# Shaping a helical minibinder against a recombinase catalytic domain

The target is a resolvase/invertase-type recombinase catalytic domain-containing protein from Lacrimispora, and the sequence here may cover just one domain of it.

Target sequence: MKTDNKKSVSRNAWIYCRVASNENNSIEMQRDRLIRFANERGFNIAGISQDIGSGLDFSRKGLAETKKAVCSKNADVVLVFNVSRIGRDTLKTTAYMKELNTLGAEFLSPTDGTIDIDFLEDAISRYYIKELS

The starting design is a 71-residue minibinder with two helices.

Starting sequence: HEREESRDEEEDYKRQKKFRRRIIKRLKELLKKLEKAKSKTKDEEERRELERKIRQLRVFLNWLEDQEEDD

The predicted pose of the binder on its target:
Amino acid sequence: MKTDNKKSVSRNAWIYCRVASNENNSIEMQRDRLIRFANERGFNIAGISQDIGSGLDFSRKGLAETKKAVCSKNADVVLVFNVSRIGRDTLKTTAYMKELNTLGAEFLSPTDGTIDIDFLEDAISRYYIKELS
Amino acid sequence: HEREESRDEEEDYKRQKKFRRRIIKRLKELLKKLEKAKSKTKDEEERRELERKIRQLRVFLNWLEDQEEDD
Repeated sequence: MKTDNKKSVSRNAWIYCRVASNENNSIEMQRDRLIRFANERGFNIAGISQDIGSGLDFSRKGLAETKKAVCSKNADVVLVFNVSRIGRDTLKTTAYMKELNTLGAEFLSPTDGTIDIDFLEDAISRYYIKELS
Repeated sequence: HEREESRDEEEDYKRQKKFRRRIIKRLKELLKKLEKAKSKTKDEEERRELERKIRQLRVFLNWLEDQEEDD
């Protein structure tokens, strides 16, 4: 019960990459780093999606592909280099991550570890909501 | 009234940037409080929970401050 690596069920990871512009093979470098990370952690790589575009645009096809994989239970972990790869709009990024969390996926980064969006929402609610009223 | 005014979109961007900056300020204040609490606690369970929260704060601060570079 208190075993290390307690998520003993085989983890199915979806890799998501994004760059604003793909200069000097930057999206390929991001992808290769995430593939390496997934292999080091023993994840099964269920798929990879990529976007070349603005972090402010949430109509990105790769985000939709990632959500579809989580919805269909093909993946229960989403690997990203960092939160900025998902988005640069505070509210829309938070909403996207929360939705995928609700669908059963967690977000993980090679540099940041587990990304706990519920913690962020709680912190925002406690320290900011009274400023908005 | 203002359904299609580009001025409304500009004001929304300004509000979002002000919102982000307030969040950054609040998270930095929280981070300082948690670091101080971590340095003072003798309860190992409390220390681990504080470390987890501090790590998450740093993740989100990096993300929010990276958005600031676009401004």

The site combines nonpolar and aromatic target side chains, including V83, F119, L120, I124, Y127 and Y128, with charged ones such as R88, D112 and D116. The binder's first helix lies against I124, Y127 and Y128, while its second runs from F119 and D116 toward R88.

None of these binders has been made or assayed, so all structures and outcomes are computed rather than measured. Each variant is built on and compared with the reference, the best design up to that point. Replacements are always in the binder.

## 1. What do R to G at position 22 and V to I at position 59 do?

Result: The pair is computed to be favorable and becomes the reference. Position 22 gives up a salt bridge with target E131, and the glycine only grazes target Y127. I59 packs against target D112 and I115 as valine does, while binder L27 gains contact with target L120. The larger isoleucine may fit more snugly, but neither replacement is tested alone.

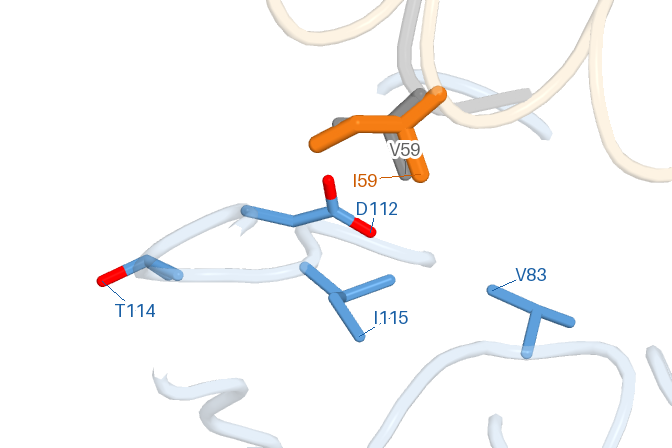
V to I at position 59 beside target D112 and I115, with the old side chain gray, the new one orange and target residues blue. Here and below, any dashes link polar atoms that lie close in one sampled model; a bond that most other predictions lack is treated as absent in the text.

## 2. How does the design fare with I to L at position 23 and W to A at position 63?

Result: Predicted affinity is much lower. W63 rests against target V83, S84, T90 and T93 and hydrogen bonds to the G87 backbone, whereas alanine reaches only V83. Position 23 trades target I124 for Y127, and the binder shifts. Removing the broad indole ring is the likelier cause.

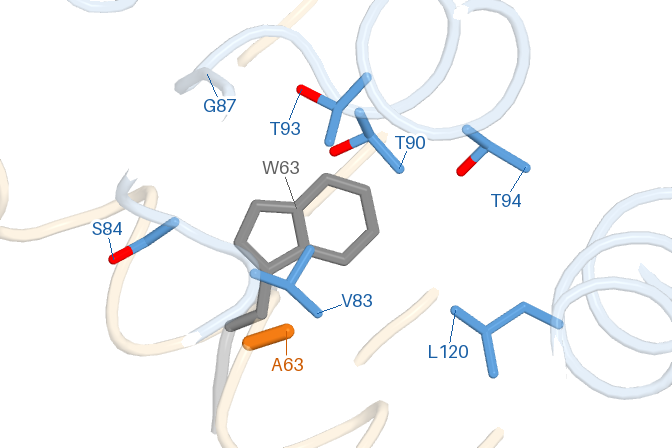
W to A at position 63, near target V83, S84, G87, T90 and T93.

## 3. What follows from K to R at position 36, W to S at position 63 and Q to N at position 67?

Result: This set is computed to be strongly unfavorable. S63 touches target V83 and hydrogen bonds to the S84 backbone, but loses tryptophan's other contacts. The shorter N67 loses the hydrogen bond to target T90, position 36 has no stable contact, and the binder moves. A small polar group seems a poor substitute for a large ring.

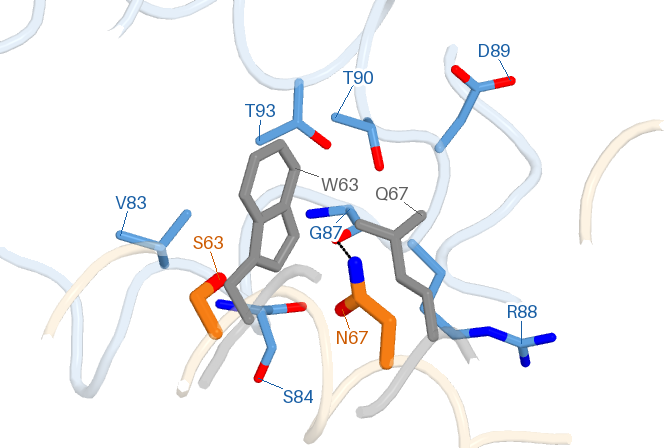
W to S at position 63 and Q to N at position 67, near target V83, S84, R88 and T90.

## 4. What happens with K to F at position 53 and I to Y at position 59?

Result: Predicted affinity is far lower, and the binder cannot be placed reliably. In the reference, K53 lies against target F119, and I59 against target D112 and I115. Either ring might crowd the interface, but there are no dependable new contacts to show it.

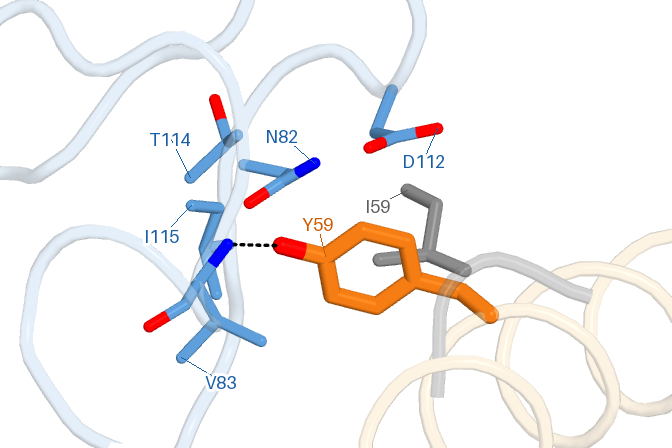
I to Y at position 59, with target D112, T114 and I115.

## 5. What is the effect of L to F at position 30 and R to K at position 52?

Result: The variant is computed to be unfavorable. L30 only brushes target A123, and phenylalanine finds no steady partner. K52 loses the salt bridge to target D116 despite keeping the charge, perhaps because lysine lacks arginine's reach and broad hydrogen-bonding group.

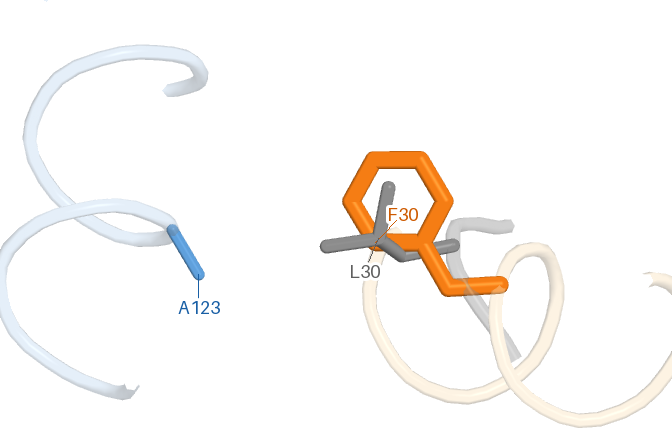
L to F at position 30, beside target A123.

## 6. What about K to R at position 53, R to S at position 55 and L to I at position 64?

Result: Predicted affinity is about the same, and the reference stays. R53 still lies against target F119, and I64 against target T90. Serine gives up only a faint contact with target D112. Similar side chains appear able to do the same work at positions 53 and 64.

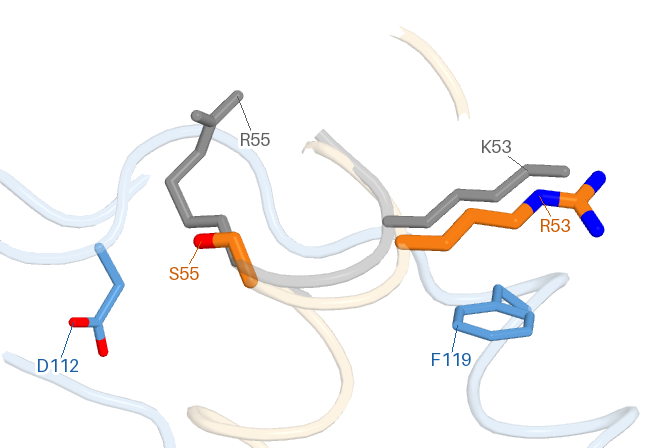
K to R at position 53 and R to S at position 55, with target D112 and F119.

## 7. What comes of F to P at position 19, L to M at position 30 and R to K at position 52?

Result: Together they are computed to be unfavorable. F19 packs against target T90, L91, Y127, Y128 and E131, of which proline keeps only E131. M30 just skims target Y127, K52 again loses target D116, and the binder shifts. Proline can also distort a helix, so several causes are plausible.

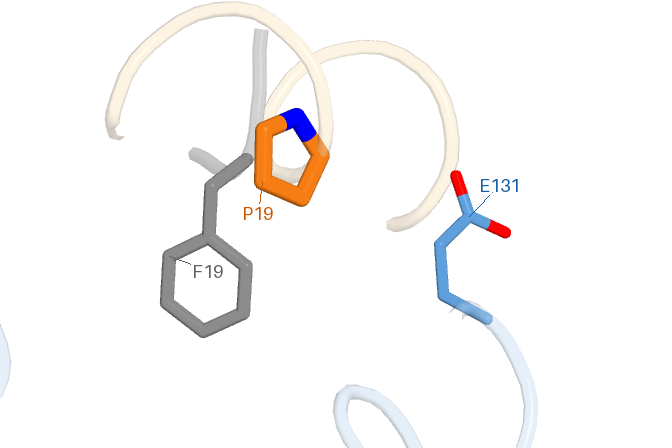
F to P at position 19 near target E131, with the old binder overlaid on the new pose.

## 8. How do L to I at position 30, F to R at position 60 and Q to H at position 67 play out?

Result: Predicted affinity is lower. F60 covers target I115, D116, I117 and L120, while arginine lies against L120 and I124 in a shifted complex. A charge probably suits this largely nonpolar patch poorly. H67 hydrogen bonds with target R88 instead of T90, and I30 has no lasting contact.

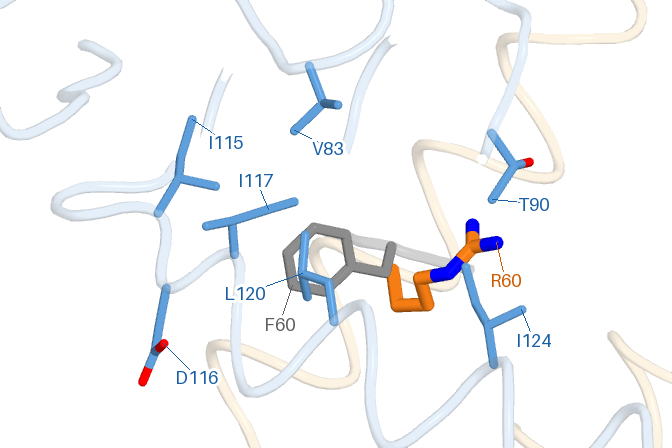
F to R at position 60, among target I115, D116, I117, L120 and I124.

## 9. What do I to F at position 23 and D to E at position 71 do?

Result: Predicted affinity is higher, and this variant becomes the reference. Where I23 meets only target I124, F23 spreads over L120, A123, I124 and Y127, a surface suited to a flat hydrophobic ring. D71 has no stable partner, but the longer E71 forms a salt bridge with target R18, packs against A20 and R88, and hydrogen bonds to the G55 backbone. Either or both could account for the gain.

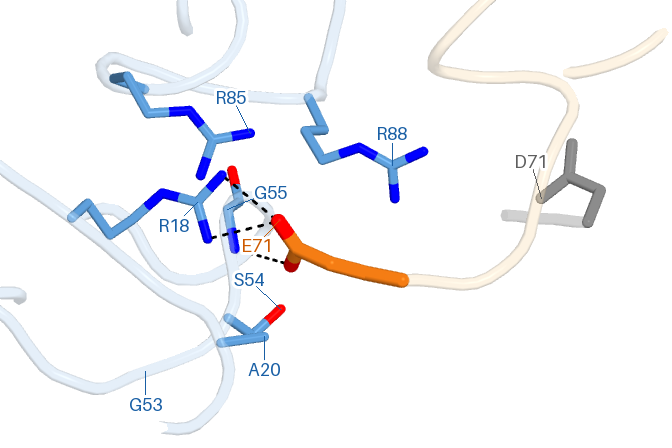
D to E at position 71 near target R18, A20, G55 and R88, with the old binder overlaid on the new pose.

## 10. What happens with F to L at position 23, L to I at position 61 and E to D at position 69?

Result: The combination is computed to be unfavorable. L23 retains only target I124. Position 61 has no steady contact either way, and D69 keeps the backbone hydrogen bond to target R88. This points to the lost ring, although binder E71 also loses its bond to target G55.

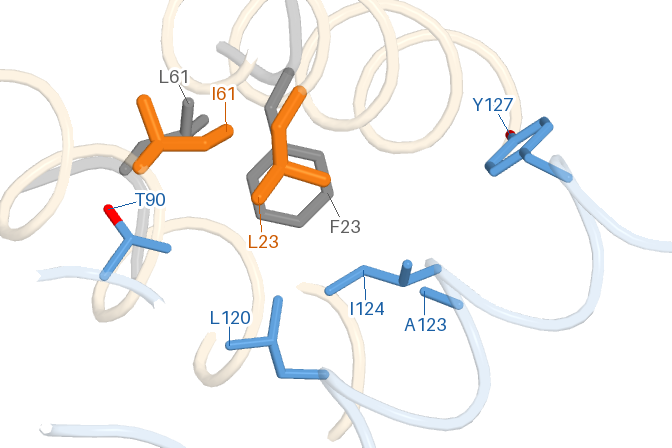
F to L at position 23 and L to I at position 61, with target L120, A123, I124 and Y127.

## 11. What is the effect of R to A at position 26 and K to Q at position 53?

Result: The pair is computed to be neutral and is not kept. A26 still touches target Y127 and removes a positive charge near target K130. Q53 maintains contact with target F119. Relief from repulsion may be offset by the smaller side chain, or may simply matter little.

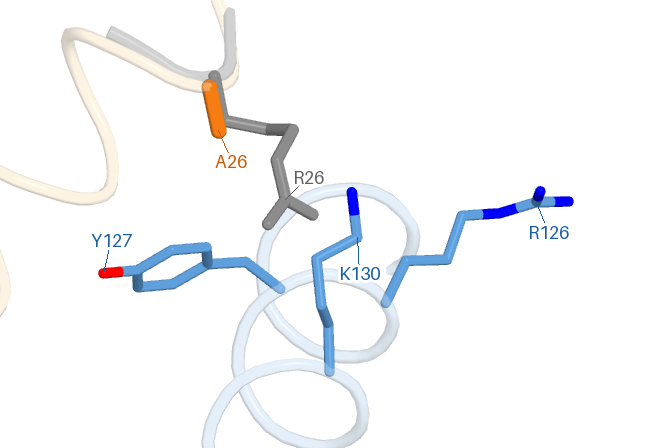
R to A at position 26, near target R126, Y127 and K130.

## 12. What follows from K to A at position 40, W to A at position 63 and Q to N at position 67?

Result: Predicted affinity is much lower. A63 again holds only target V83, N67 loses glutamine's contacts with target R88 and T90, and position 40 has no stable partner. Every variant lacking W63 is computed to be strongly unfavorable, which suggests an anchor, though it is never replaced alone.

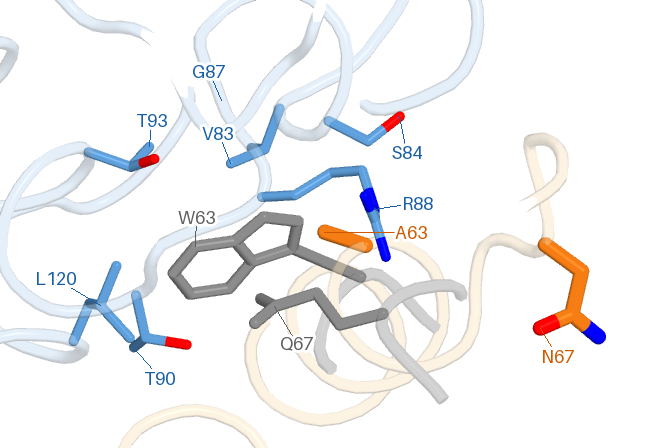
W to A at position 63 and Q to N at position 67, near target V83, R88, T90 and L120.

## 13. How does the design fare with R to F at position 26, L to E at position 30 and E to K at position 65?

Result: This set is computed to be favorable and is carried forward as the reference. F26 keeps target Y127 and adds packing against R126 and K130, whose long carbon chains can support a ring. E30 forms a salt bridge with target R126, where leucine has no steady contact. Position 65 stays out of contact. Since the variant with A26 is neutral, the gain probably involves more than removing arginine's charge.

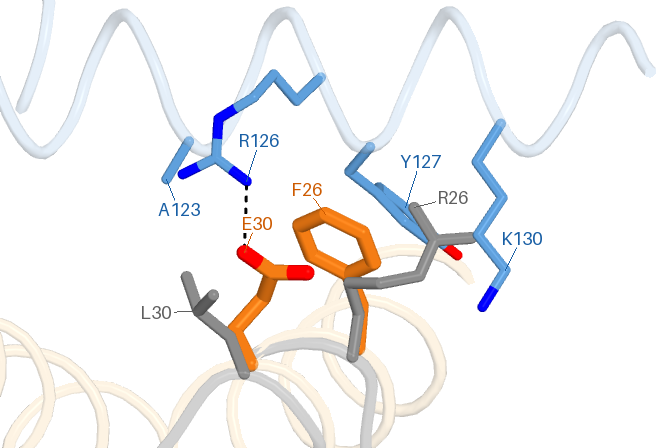
R to F at position 26 and L to E at position 30, with target R126, Y127 and K130.

## 14. What about R to H at position 52 and R to K at position 55?

Result: Predicted affinity is essentially unchanged, so the reference stands. H52 swaps the salt bridge for a hydrogen bond and packing with target D116, and K55 gains a hydrogen bond to the target D112 backbone. Set beside the lysine variants at position 52, this hints that reaching D116 matters more than carrying a charge.

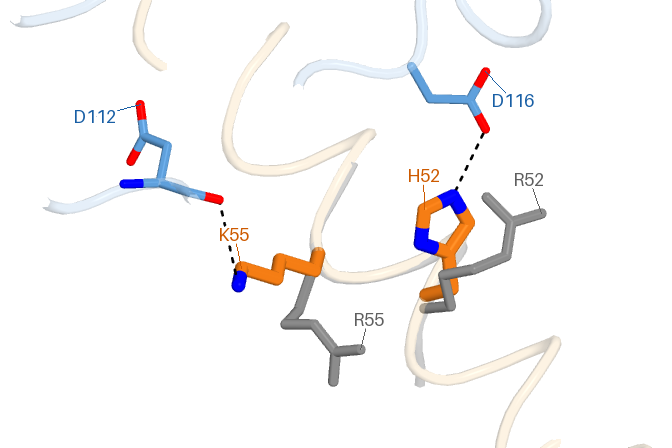
R to H at position 52 and R to K at position 55, with target D112 and D116.

## 15. What comes of F to L at position 19 and E to M at position 71?

Result: Predicted affinity is lower. L19 stays near target Y127 and Y128 and touches E131, but loses T90 and L91. Uncharged M71 loses all of glutamate's contacts, including salt bridges with target R18 and R88. Both losses could contribute.

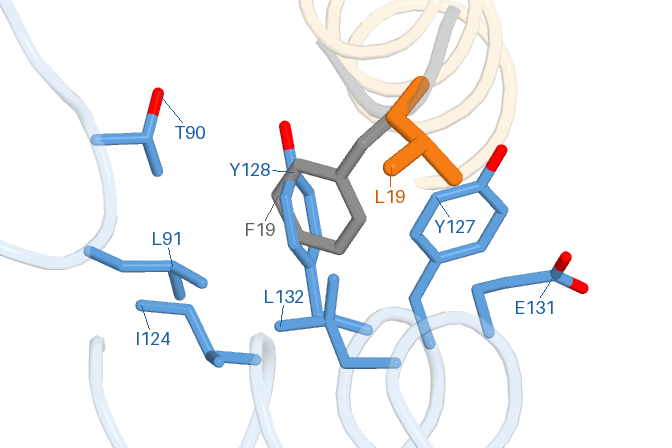
F to L at position 19, among target T90, L91, Y127, Y128 and E131.

## 16. What do D to S at position 43 and E to K at position 69 do?

Result: The variant is computed to be neutral and is set aside. Position 43 has no steady contact before or after. Position 69 binds target R88 through its own backbone, which likely explains why even a charge reversal is tolerated.

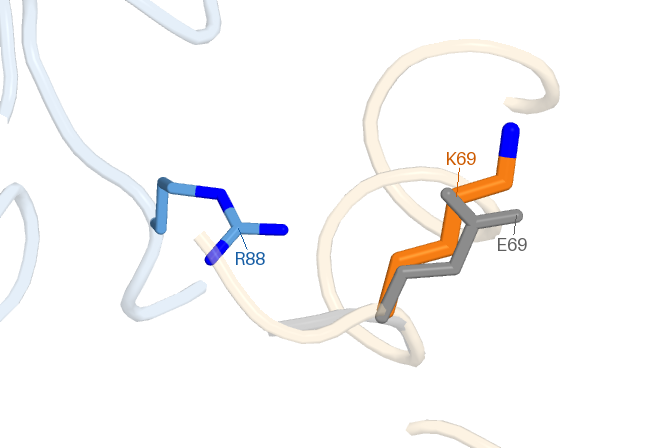
E to K at position 69, beside target R88.

## 17. What happens with L to W at position 27 and L to V at position 57?

Result: These replacements are computed to be unfavorable. W27 packs against target F119 and A123, where leucine only grazes A123, and V57 retains F119. However, binder F19 loses target T90 and L91. The bulky ring may nudge the first helix, gaining contact in one place at the expense of another.

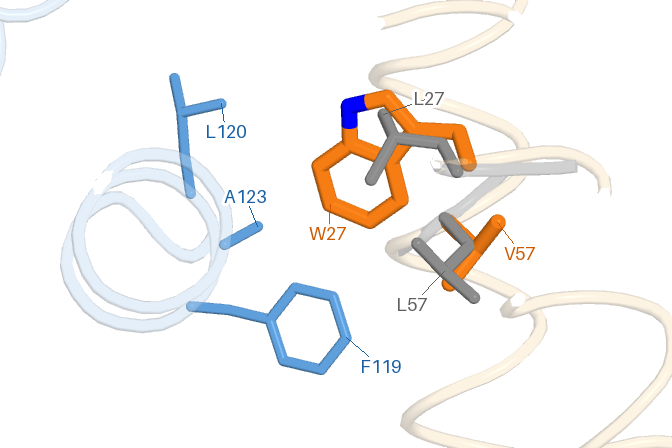
L to W at position 27 and L to V at position 57, with target F119, L120 and A123.

## 18. What is the effect of F to Q at position 23, Q to R at position 56 and L to F at position 57?

Result: Predicted affinity is far lower. Polar Q23 keeps only target Y127. R56 gains a salt bridge with target D116 but loses glutamine's hydrogen bonds to the T114 and D116 backbones, while F57 stays on target F119. Binder F19 also loses target T90 and L91, and binder E30 loses target R126. Uncovering the nonpolar patch at position 23 is probably part of the cost.

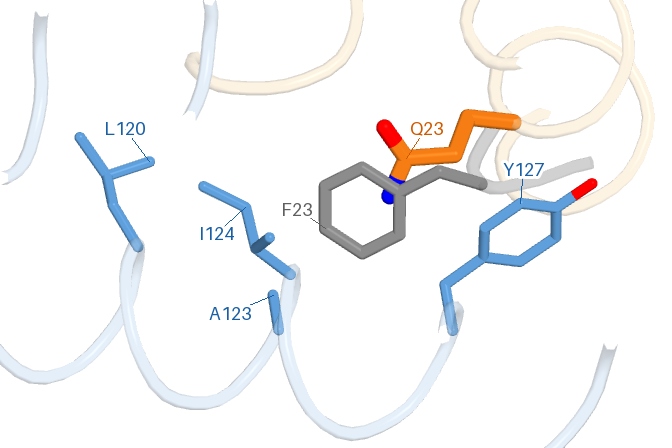
F to Q at position 23, facing target L120, A123, I124 and Y127.

## 19. What follows from D to Q at position 66 and Q to A at position 67?

Result: Predicted affinity is about level, and the reference is retained. Q66 keeps the hydrogen bond to target S84 but loses R88, and A67 keeps packing against target R88 but loses T90. Binder E71 loses target R18 and A20, while binder Y13 gains target L56 and binder R20 bonds to the target R88 backbone. These polar contacts appear dispensable or exchangeable.

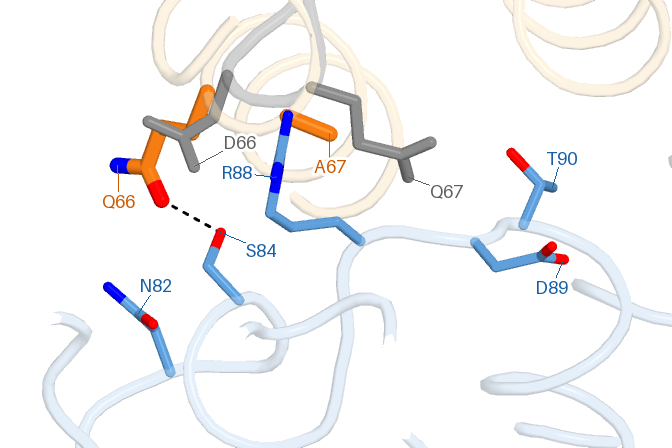
D to Q at position 66 and Q to A at position 67, near target S84, R88 and T90.

## The best design

Variant 13 is the best overall, with a confidently modelled interface and much higher predicted affinity than the start. It carries G22 and I59 from variant 1, F23 and E71 from variant 9, and its own F26, E30 and K65.

Final sequence: HEREESRDEEEDYKRQKKFRRGFIKFLKEELKKLEKAKSKTKDEEERRELERKIRQLRIFLNWLKDQEEDE

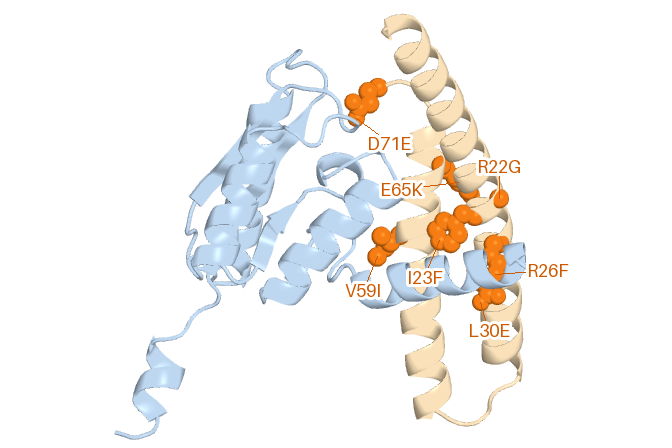
The final complex, with the target pale blue, the binder pale orange and side chains that differ from the start as orange spheres.

## What does this target want from a binder?

Because the replacements come in groups, the role of each position is an inference. The predictions favor an aromatic core. Binder W63 covers the target surface around V83, T90 and T93, and binder F60 rests on target F119 and L120. Along the first helix, F19, F23 and F26 cover the target's helical face from L120 to K130.

Around that core, they favor polar side chains that reach a partner: glutamate at position 30 for target R126, arginine or histidine at 52 for target D116, glutamine at 56 for the nearby target backbone, and possibly glutamate at 71 for target R18 and R88. Binder positions 43, 55, 66, 67 and 69 appear more forgiving.

The predictions argue against shrinking W63, replacing the rings at 19, 23 or 60 with aliphatic or polar side chains, and using lysine at 52. Extra bulk is no general remedy, since variants with tryptophan at 27, or with rings at both 53 and 59, have lower predicted affinity.